The starting design was a 126-residue nanobody, modelled against a mostly loop-built surface on the small subunit of an actinomycete NAD(P)H-binding nitrite reductase.

Target: MTTSTPPIPTTPTQAGPDIEPAWTAVCRYEELAPERGVAALVGGTQVALFRAYDGRLYAIGNQDPFTGAWVLSRGIVGTRGPRPTVASPLHKQVFDLGTGECLDEEGVAVPVYEIRERAGTVEVKVA

Starting nanobody: QVQLVESGGGLVQAGDSLRLSCAASGRTSNFVATGWFRQALGKEREFVAVIMSTGNKTYYTDSVKGRFTISRDNAKNTVYLQMNSLKPEDTAVYYCARSPVGNVKLFRRGLGADYWGQGTQVTVSS

Here is the predicted structure of the unmutated complex.
Amino acid sequence: MTTSTPPIPTTPTQAGPDIEPAWTAVCRYEELAPERGVAALVGGTQVALFRAYDGRLYAIGNQDPFTGAWVLSRGIVGTRGPRPTVASPLHKQVFDLGTGECLDEEGVAVPVYEIRERAGTVEVKVA
Amino acid sequence: QVQLVESGGGLVQAGDSLRLSCAASGRTSNFVATGWFRQALGKEREFVAVIMSTGNKTYYTDSVKGRFTISRDNAKNTVYLQMNSLKPEDTAVYYCARSPVGNVKLFRRGLGADYWGQGTQVTVSS
């Protein structure tokens, strides 16, 4: 039985630097181990992704603002009171995953990115 | 690509006010620190003020505290420097800078800033 294949769009949709940011699929939700980070490159931005013990998703910049090293995805996930956190593997400074603020030093923070799960797919929006 | 464009500079008298604007074009949601530096003729560029992406956190060099206020309008991707009670010593080219590195101590030294504007001249005559 012959079937015709519908035309596949050949024009990639690509946002330029001045166009509205779009959600980027990064991985499947089930691929994220609870309490572990992964690094992802999203539109040229290196993002650290975390799945907390309660299943919530967080996305922050991967660069440690104390050293400049791209390591926060390898940090130790935890909590400080109700706040989900990650401690840098290099100097153990602790960052609030929701706000990006360092909890150990005033005037230090990392960028926070929007993250969501849609039908099993983890998506991130970077500017 | 991100571009920073300063505006609002000019020639004013001592005691006057000016508001500088730093408009960012392009995608800007990944910056953590945006602020102002100035360079007077024959001098090193010096830190003036910075605002952090976490909202109300602002930091100033001592000589402008109480006279200058930095603020942000996220809807316009614009950072402002309101300069009141201007003095001849405030005469300089004012530069806007942005950093993805959220560390005020590093920012004050001009470290980690990845984008700089071309500058706007502020001249305060006595």
């Amino acid at each position: 039985m012959t079937t015709s294949t519908p035309p596949i769009p050949t024009t990639p949709t690509q946002a330029g630097p001045d166009i509205e940011p779009a959600w980027t699929a990064v991985c499947r939700y089930e691929e994220l181990a609870p309490e572990r980070g992964v690094a992802a490159l999203v539109g040229g931005t290196q993002v650290a992704l975390f799945r907390a013990y309660d299943g919530r998703l967080y996305a922050i910049g991967n660069q440690d603002p104390f050293t400049g090293a791209w390591v926060l995805s390898r940090g130790i996930v935890g909590t400080r009171g109700p706040r989900p956190t990650v401690a840098s593997p290099l100097h153990k400074q602790v960052f609030d995953l929701g706000t990006g603020e360092c909890l150990d030093e005033e005037g230090v923070a990392v960028p926070v990115y929007e993250i969501r799960e849609r039908a099993g797919t983890v998506e991130v929006k970077v500017a | 690509q991100v571009q920073l464009v300063e505006s609002g500079g000019g020639l004013v008298q001592a005691g006057d006010s000016l508001r500088l604007s730093c408009a960012a074009s392009g995608r800007t949601s990944n910056f953590v620190a945006t602020g102002w530096f100035r360079q007077a003729l024959g001098k090193e560029r010096e830190f003036v003020a910075v605002i952090m992406s976490t909202g109300n956190k602002t930091y100033y060099t001592d000589s402008v505290k109480g006279r200058f206020t930095i603020s942000r309008d996220n809807a316009k991707n614009t950072v402002y420097l309101q300069m009141n009670s201007l003095k001849p010593e405030d005469t300089a080219v004012y530069y806007c800078a942005r950093s993805p590195v959220g560390n005020v101590k590093l920012f004050r030294r001009g470290l980690g800033a990845d984008y700089w504007g071309q500058g706007t001249q502020v001249t305060v005559s006595s």

All structures were computed, and each replacement's effect was inferred from the predicted interface rather than measured. Numbering runs sequentially along each chain, without an antibody scheme.

The nanobody's CDR3 lay along a target loop, with Gly102 and Val104 forming backbone-to-backbone hydrogen bonds to target Ala109 and Gly107. Between them, Asn103 bonded to the backbone of target Pro65, while binder Lys105 paired with target Glu105. From CDR2, Tyr59 hydrogen-bonded to target Glu106. CDR1 covered target Ala109 through Pro111 with Val32 and reached the target's Tyr113 and terminal Ala127.

The first candidate, Gly26Ala + Asn103Lys + Leu106Tyr, was a far poorer predicted binder. It could not be placed reliably on the target. Binder Gly26 and Leu106 had made little or no contact, so losing Asn103's bond to target Pro65 was a plausible cause, though not an isolated one.

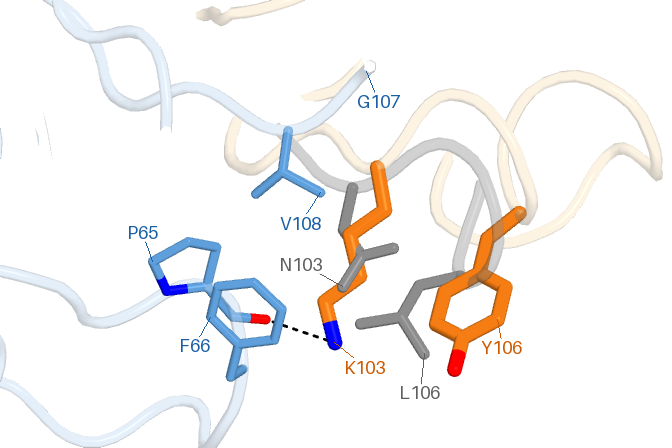
Asn103Lys + Leu106Tyr near target Pro65, Phe66, Gly107 and Val108, with old side chains gray, new ones orange and target residues blue. These views use one predicted model apiece and draw its polar contacts as dashes; the description keeps to bonds found in a majority of the models.

Thr54Val + Leu106Arg was more likely to bind, by the model, and became the baseline. Binder Thr54 had rested against target Glu101; valine also reached target Thr99 and Ala109, suggesting that a methyl suited this spot better than a hydroxyl. Binder Lys57 gained a salt bridge to target Glu106. Arg106, like the leucine, only grazed target Pro65, although its charge may have complemented the acidic site.

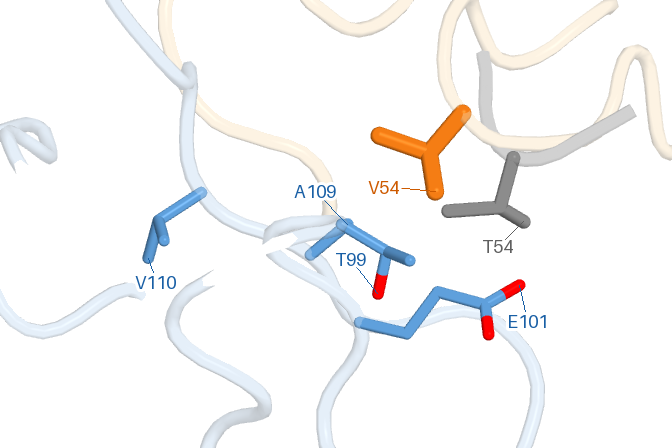
Thr54Val beside target Thr99, Glu101, Ala109 and Val110.

Tyr59Arg + Val104Asn gave a much poorer predicted binder. Asn104 preserved valine's packing and backbone bond at target Gly107, but Arg59 lost the tyrosine's hydrogen bond and packing with target Glu106. Opposite charge alone apparently could not substitute for a well-placed ring and hydroxyl.

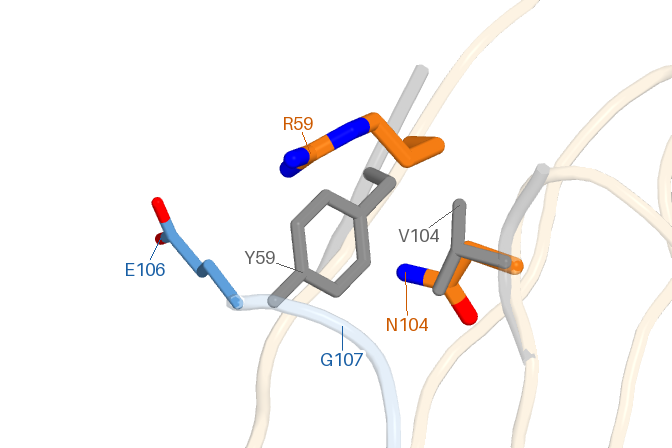
Tyr59Arg + Val104Asn with target Glu106 and Gly107.

Pro100Asn + Ala113Val made a better predicted binder, and both were carried forward. Binder position 100 still only brushed target Pro111, and binder 113 still had no stable contact, so local contacts did not explain the gain. The pose shifted, bringing binder Met52 against target Gly107; removing proline's backbone constraint may have let CDR3 resettle.

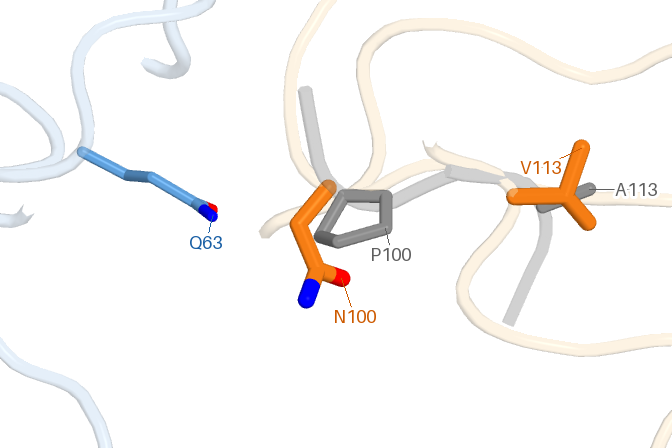
Pro100Asn + Ala113Val shown with target Gln63.

With Met52Leu + Asn100Ile + Phe107Ile, binding became more likely by the model, making this the new baseline. Ile100 packed against target Pro111, which asparagine had hardly reached, plausibly a better nonpolar match. Leu52 kept methionine's contact with target Gly107 but not Val108, and binder 107 stayed off the interface. The pose moved again, and binder Lys57 added a salt bridge to target Glu101. No single replacement could be credited.

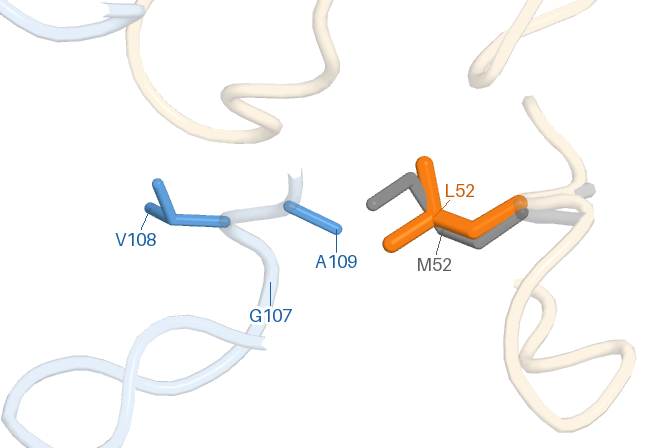
Met52Leu beside target Gly107, Val108 and Ala109.

Thr28Val + Gly102Gln was far less likely to bind, by the model. Val28 lost threonine's faint touch on target Ala127, while Gln102 kept the backbone bond to target Ala109. In a shifted pose, binder Phe31 took over from Val32 on target Ala109 and Val110, perhaps because a side chain at 102 needed room.

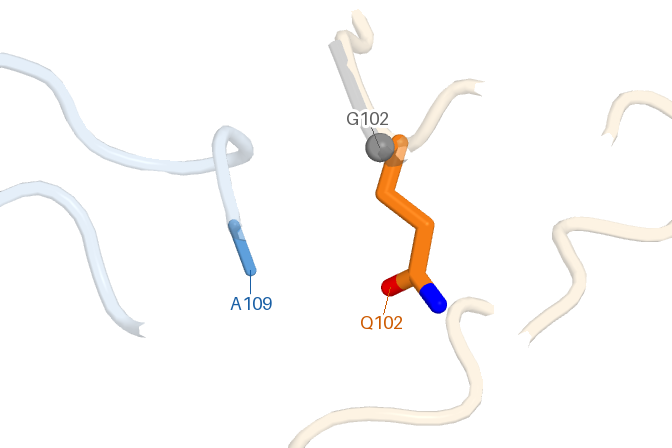
Gly102Gln next to target Ala109.

A much poorer predicted binder came from Leu52Asn + Arg106Tyr. Binder Leu52 had lain against target Gly107, and Arg106 had skimmed target Pro65 and Phe66. Losing either the nonpolar packing or the positive charge could have mattered, but there was no dependable pose to inspect.

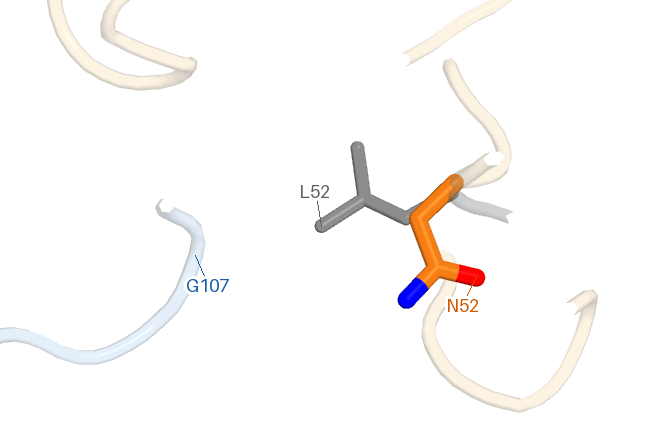
Leu52Asn near target Gly107, with the variant laid onto the baseline pose.

Arg27Lys + Gly102Leu left the nanobody far less likely to bind, by the model. Lys27 found a hydrogen bond to target Thr45 where arginine had no lasting contact, and Leu102 kept its backbone bond while touching target Gly107. However, binder Leu52 and Val54 came off target Gly107 and Ala109, and binder Asn30 lost its bond to the backbone of target Val112. The added bulk probably unseated these contacts.

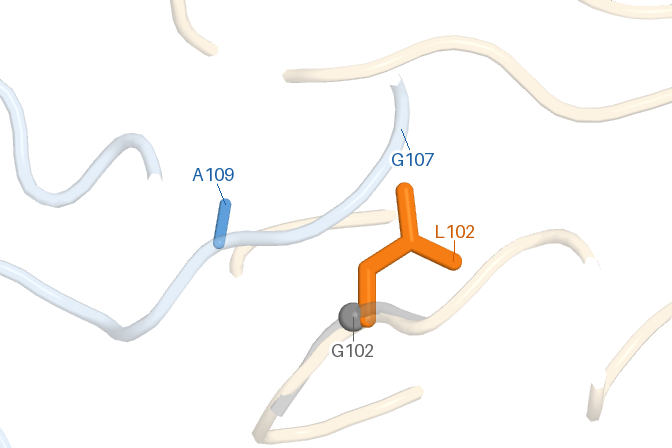
Gly102Leu with target Gly107 and Ala109.

Asn30Phe + Val54Pro was about as good a predicted binder as the baseline, which stayed in place. Phe30 gave up the bond to target Val112 but packed against target Pro111 as well as Tyr113, possibly an even trade. Pro54 retained valine's contacts with target Glu101 and Ala109.

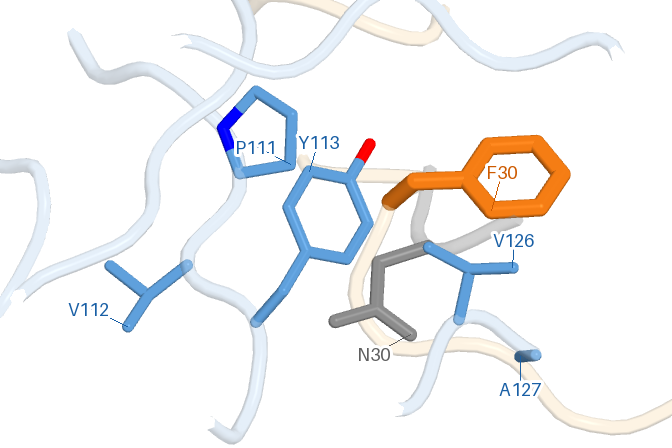
Asn30Phe near target Pro111, Val112 and Tyr113.

By the model, Ile100Leu + Gly102Lys + Arg106Gln was much less likely to bind. No reliable pose emerged. Crowding where binder Gly102 had met target Ala109 was a reasonable suspicion, but reshaping the contact with target Pro111 or removing the arginine could also have contributed.

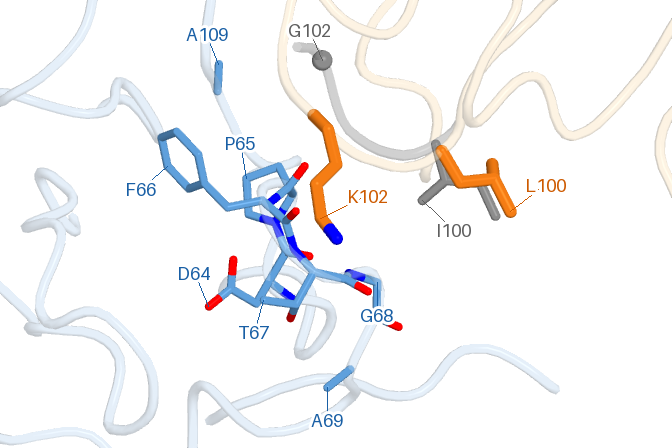
Ile100Leu + Gly102Lys laid onto the baseline pose, near target Asp64 through Ala69 and Ala109.

Arg27Lys + Ser29Asp left the predicted likelihood of binding essentially unchanged and was not kept. Lys27 now brushed target Gly43 and Gly44, while Asp29 retained only Thr45 among serine's glancing target contacts. Both positions seemed too peripheral to matter much.

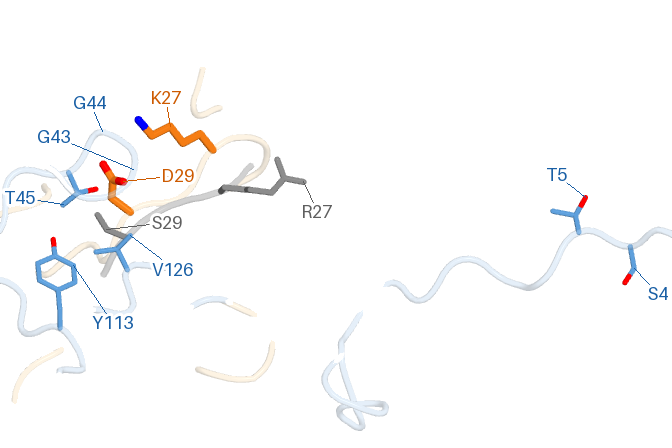
Arg27Lys + Ser29Asp near target Gly43, Gly44 and Thr45.

Arg27Lys + Ser29Thr was neither a better nor a poorer predicted binder, and the baseline stood. Lys27, like arginine, found no consistent partner, and Thr29 reproduced serine's light touches on target Thr45, Tyr113 and Val126, as suited such conservative replacements.

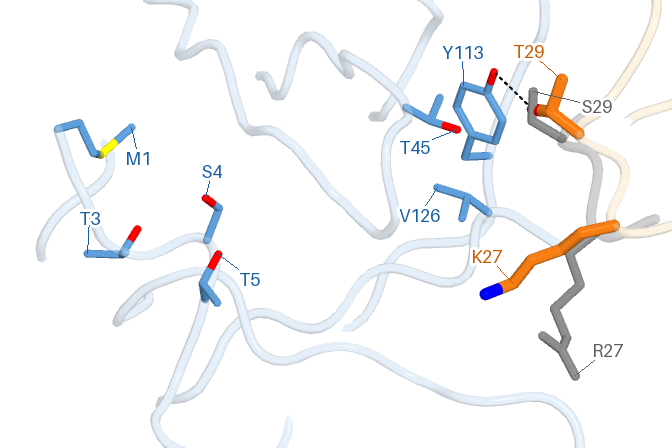
Arg27Lys + Ser29Thr with target Thr45, Tyr113 and Val126.

Arg27Leu + Asn30Gly + Gly102Asp produced a far poorer predicted binder. Binder position 27 remained unengaged, and Gly30 lost asparagine's hold on target Val112 and Tyr113. Asp102 kept the backbone bond and pressed against target Val108 and Ala109, but binder Val32 left its nonpolar patch. Aspartate's bulk, or its charge near the target's glutamates, may have compounded the CDR1 loss.

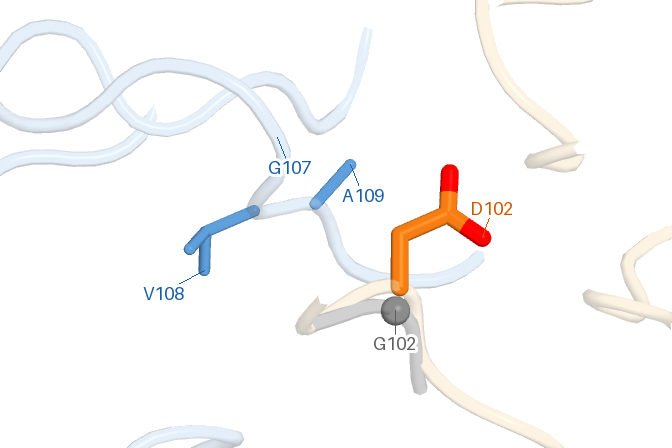
Gly102Asp beside target Gly107, Val108 and Ala109.

Binding was much less likely, by the model, with Tyr59Val + Asn103Leu. Val59 no longer reached target Glu106, and Leu103 stayed against target Val108 but lacked the amide to bond to target Pro65. Binder Lys57 also lost its bridge to target Glu101. Nonpolar side chains apparently could not make up for these polar links.

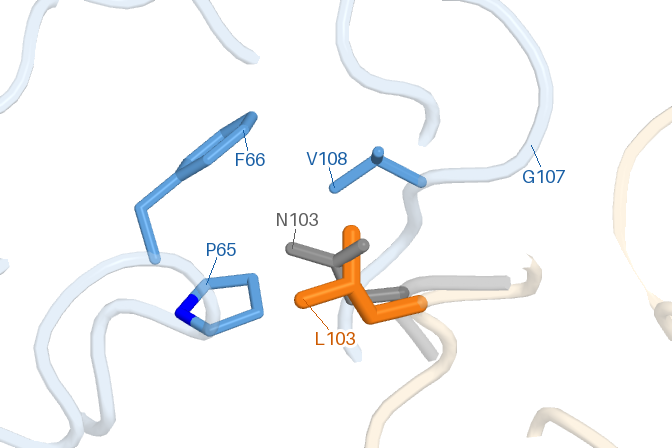
Asn103Leu among target Pro65, Phe66, Gly107 and Val108.

Gly102Asp + Asn103Tyr was a far poorer predicted binder. The model found no convincing placement, possibly because both replacements added bulk where CDR3 had hydrogen-bonded to the backbone of target Ala109 and Pro65.

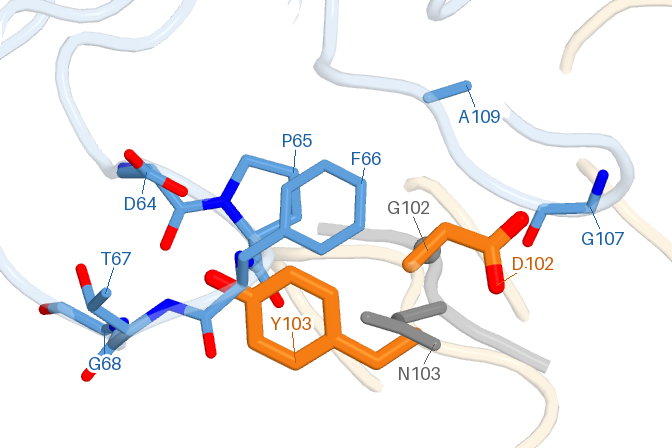
Gly102Asp + Asn103Tyr laid onto the baseline pose, near target Pro65, Phe66, Gly107 and Ala109.

Arg27Lys + Ser29Trp was about equally likely to bind, by the model, and was not adopted. Both positions, previously loose, now packed against target Ala127, and Trp29 also lay against target Val126 and bonded to its backbone. Extra contact at this rim seemed to add little.

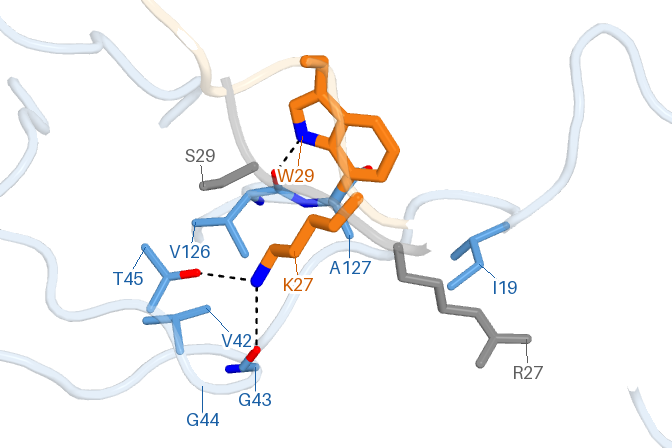
Arg27Lys + Ser29Trp near target Thr45, Val126 and Ala127, with the old binder laid onto the new pose.

The best design overall was therefore the fifth candidate, a far better predicted binder than the start, with a confidently modelled interface. It carried Met52Leu + Thr54Val + Pro100Ile + Leu106Arg + Phe107Ile + Ala113Val.

Final nanobody: QVQLVESGGGLVQAGDSLRLSCAASGRTSNFVATGWFRQALGKEREFVAVILSVGNKTYYTDSVKGRFTISRDNAKNTVYLQMNSLKPEDTAVYYCARSIVGNVKRIRRGLGVDYWGQGTQVTVSS

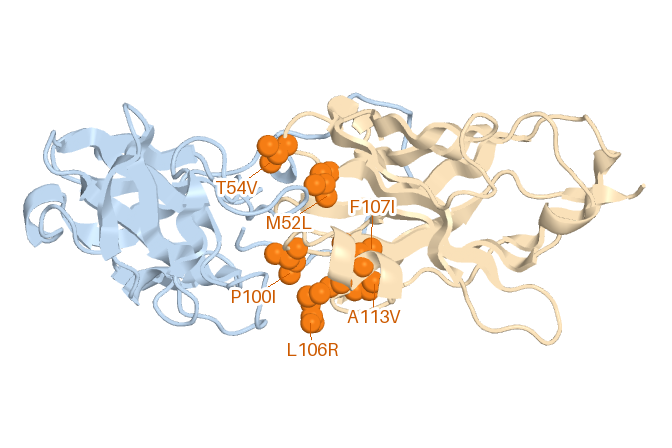
The final complex, with the target pale blue, the binder pale orange and side chains that differ from the start as orange spheres.

For this target, the predictions favored a CDR3 fitted closely against the backbone of target Gly107 through Ala109, with glycine at binder 102, Val104 alongside, and Asn103's amide reaching target Pro65. Around that core they favored modest nonpolar side chains: binder Val32 and Ile100 at target Pro111, Leu52 at target Gly107, valine or proline at 54 against target Ala109, and Val101 at target Pro65. The target's acidic Glu101, Glu105 and Glu106 were met by binder Lys57, Lys105 and Tyr59.

Binder positions 27 and 29 tolerated variety without predicted benefit. What the predictions disfavored was any tested side chain at binder 102, the loss of Tyr59 or Asn103, and, less clearly, asparagine at 52 or tyrosine at 106, although each of these was tried only alongside other replacements.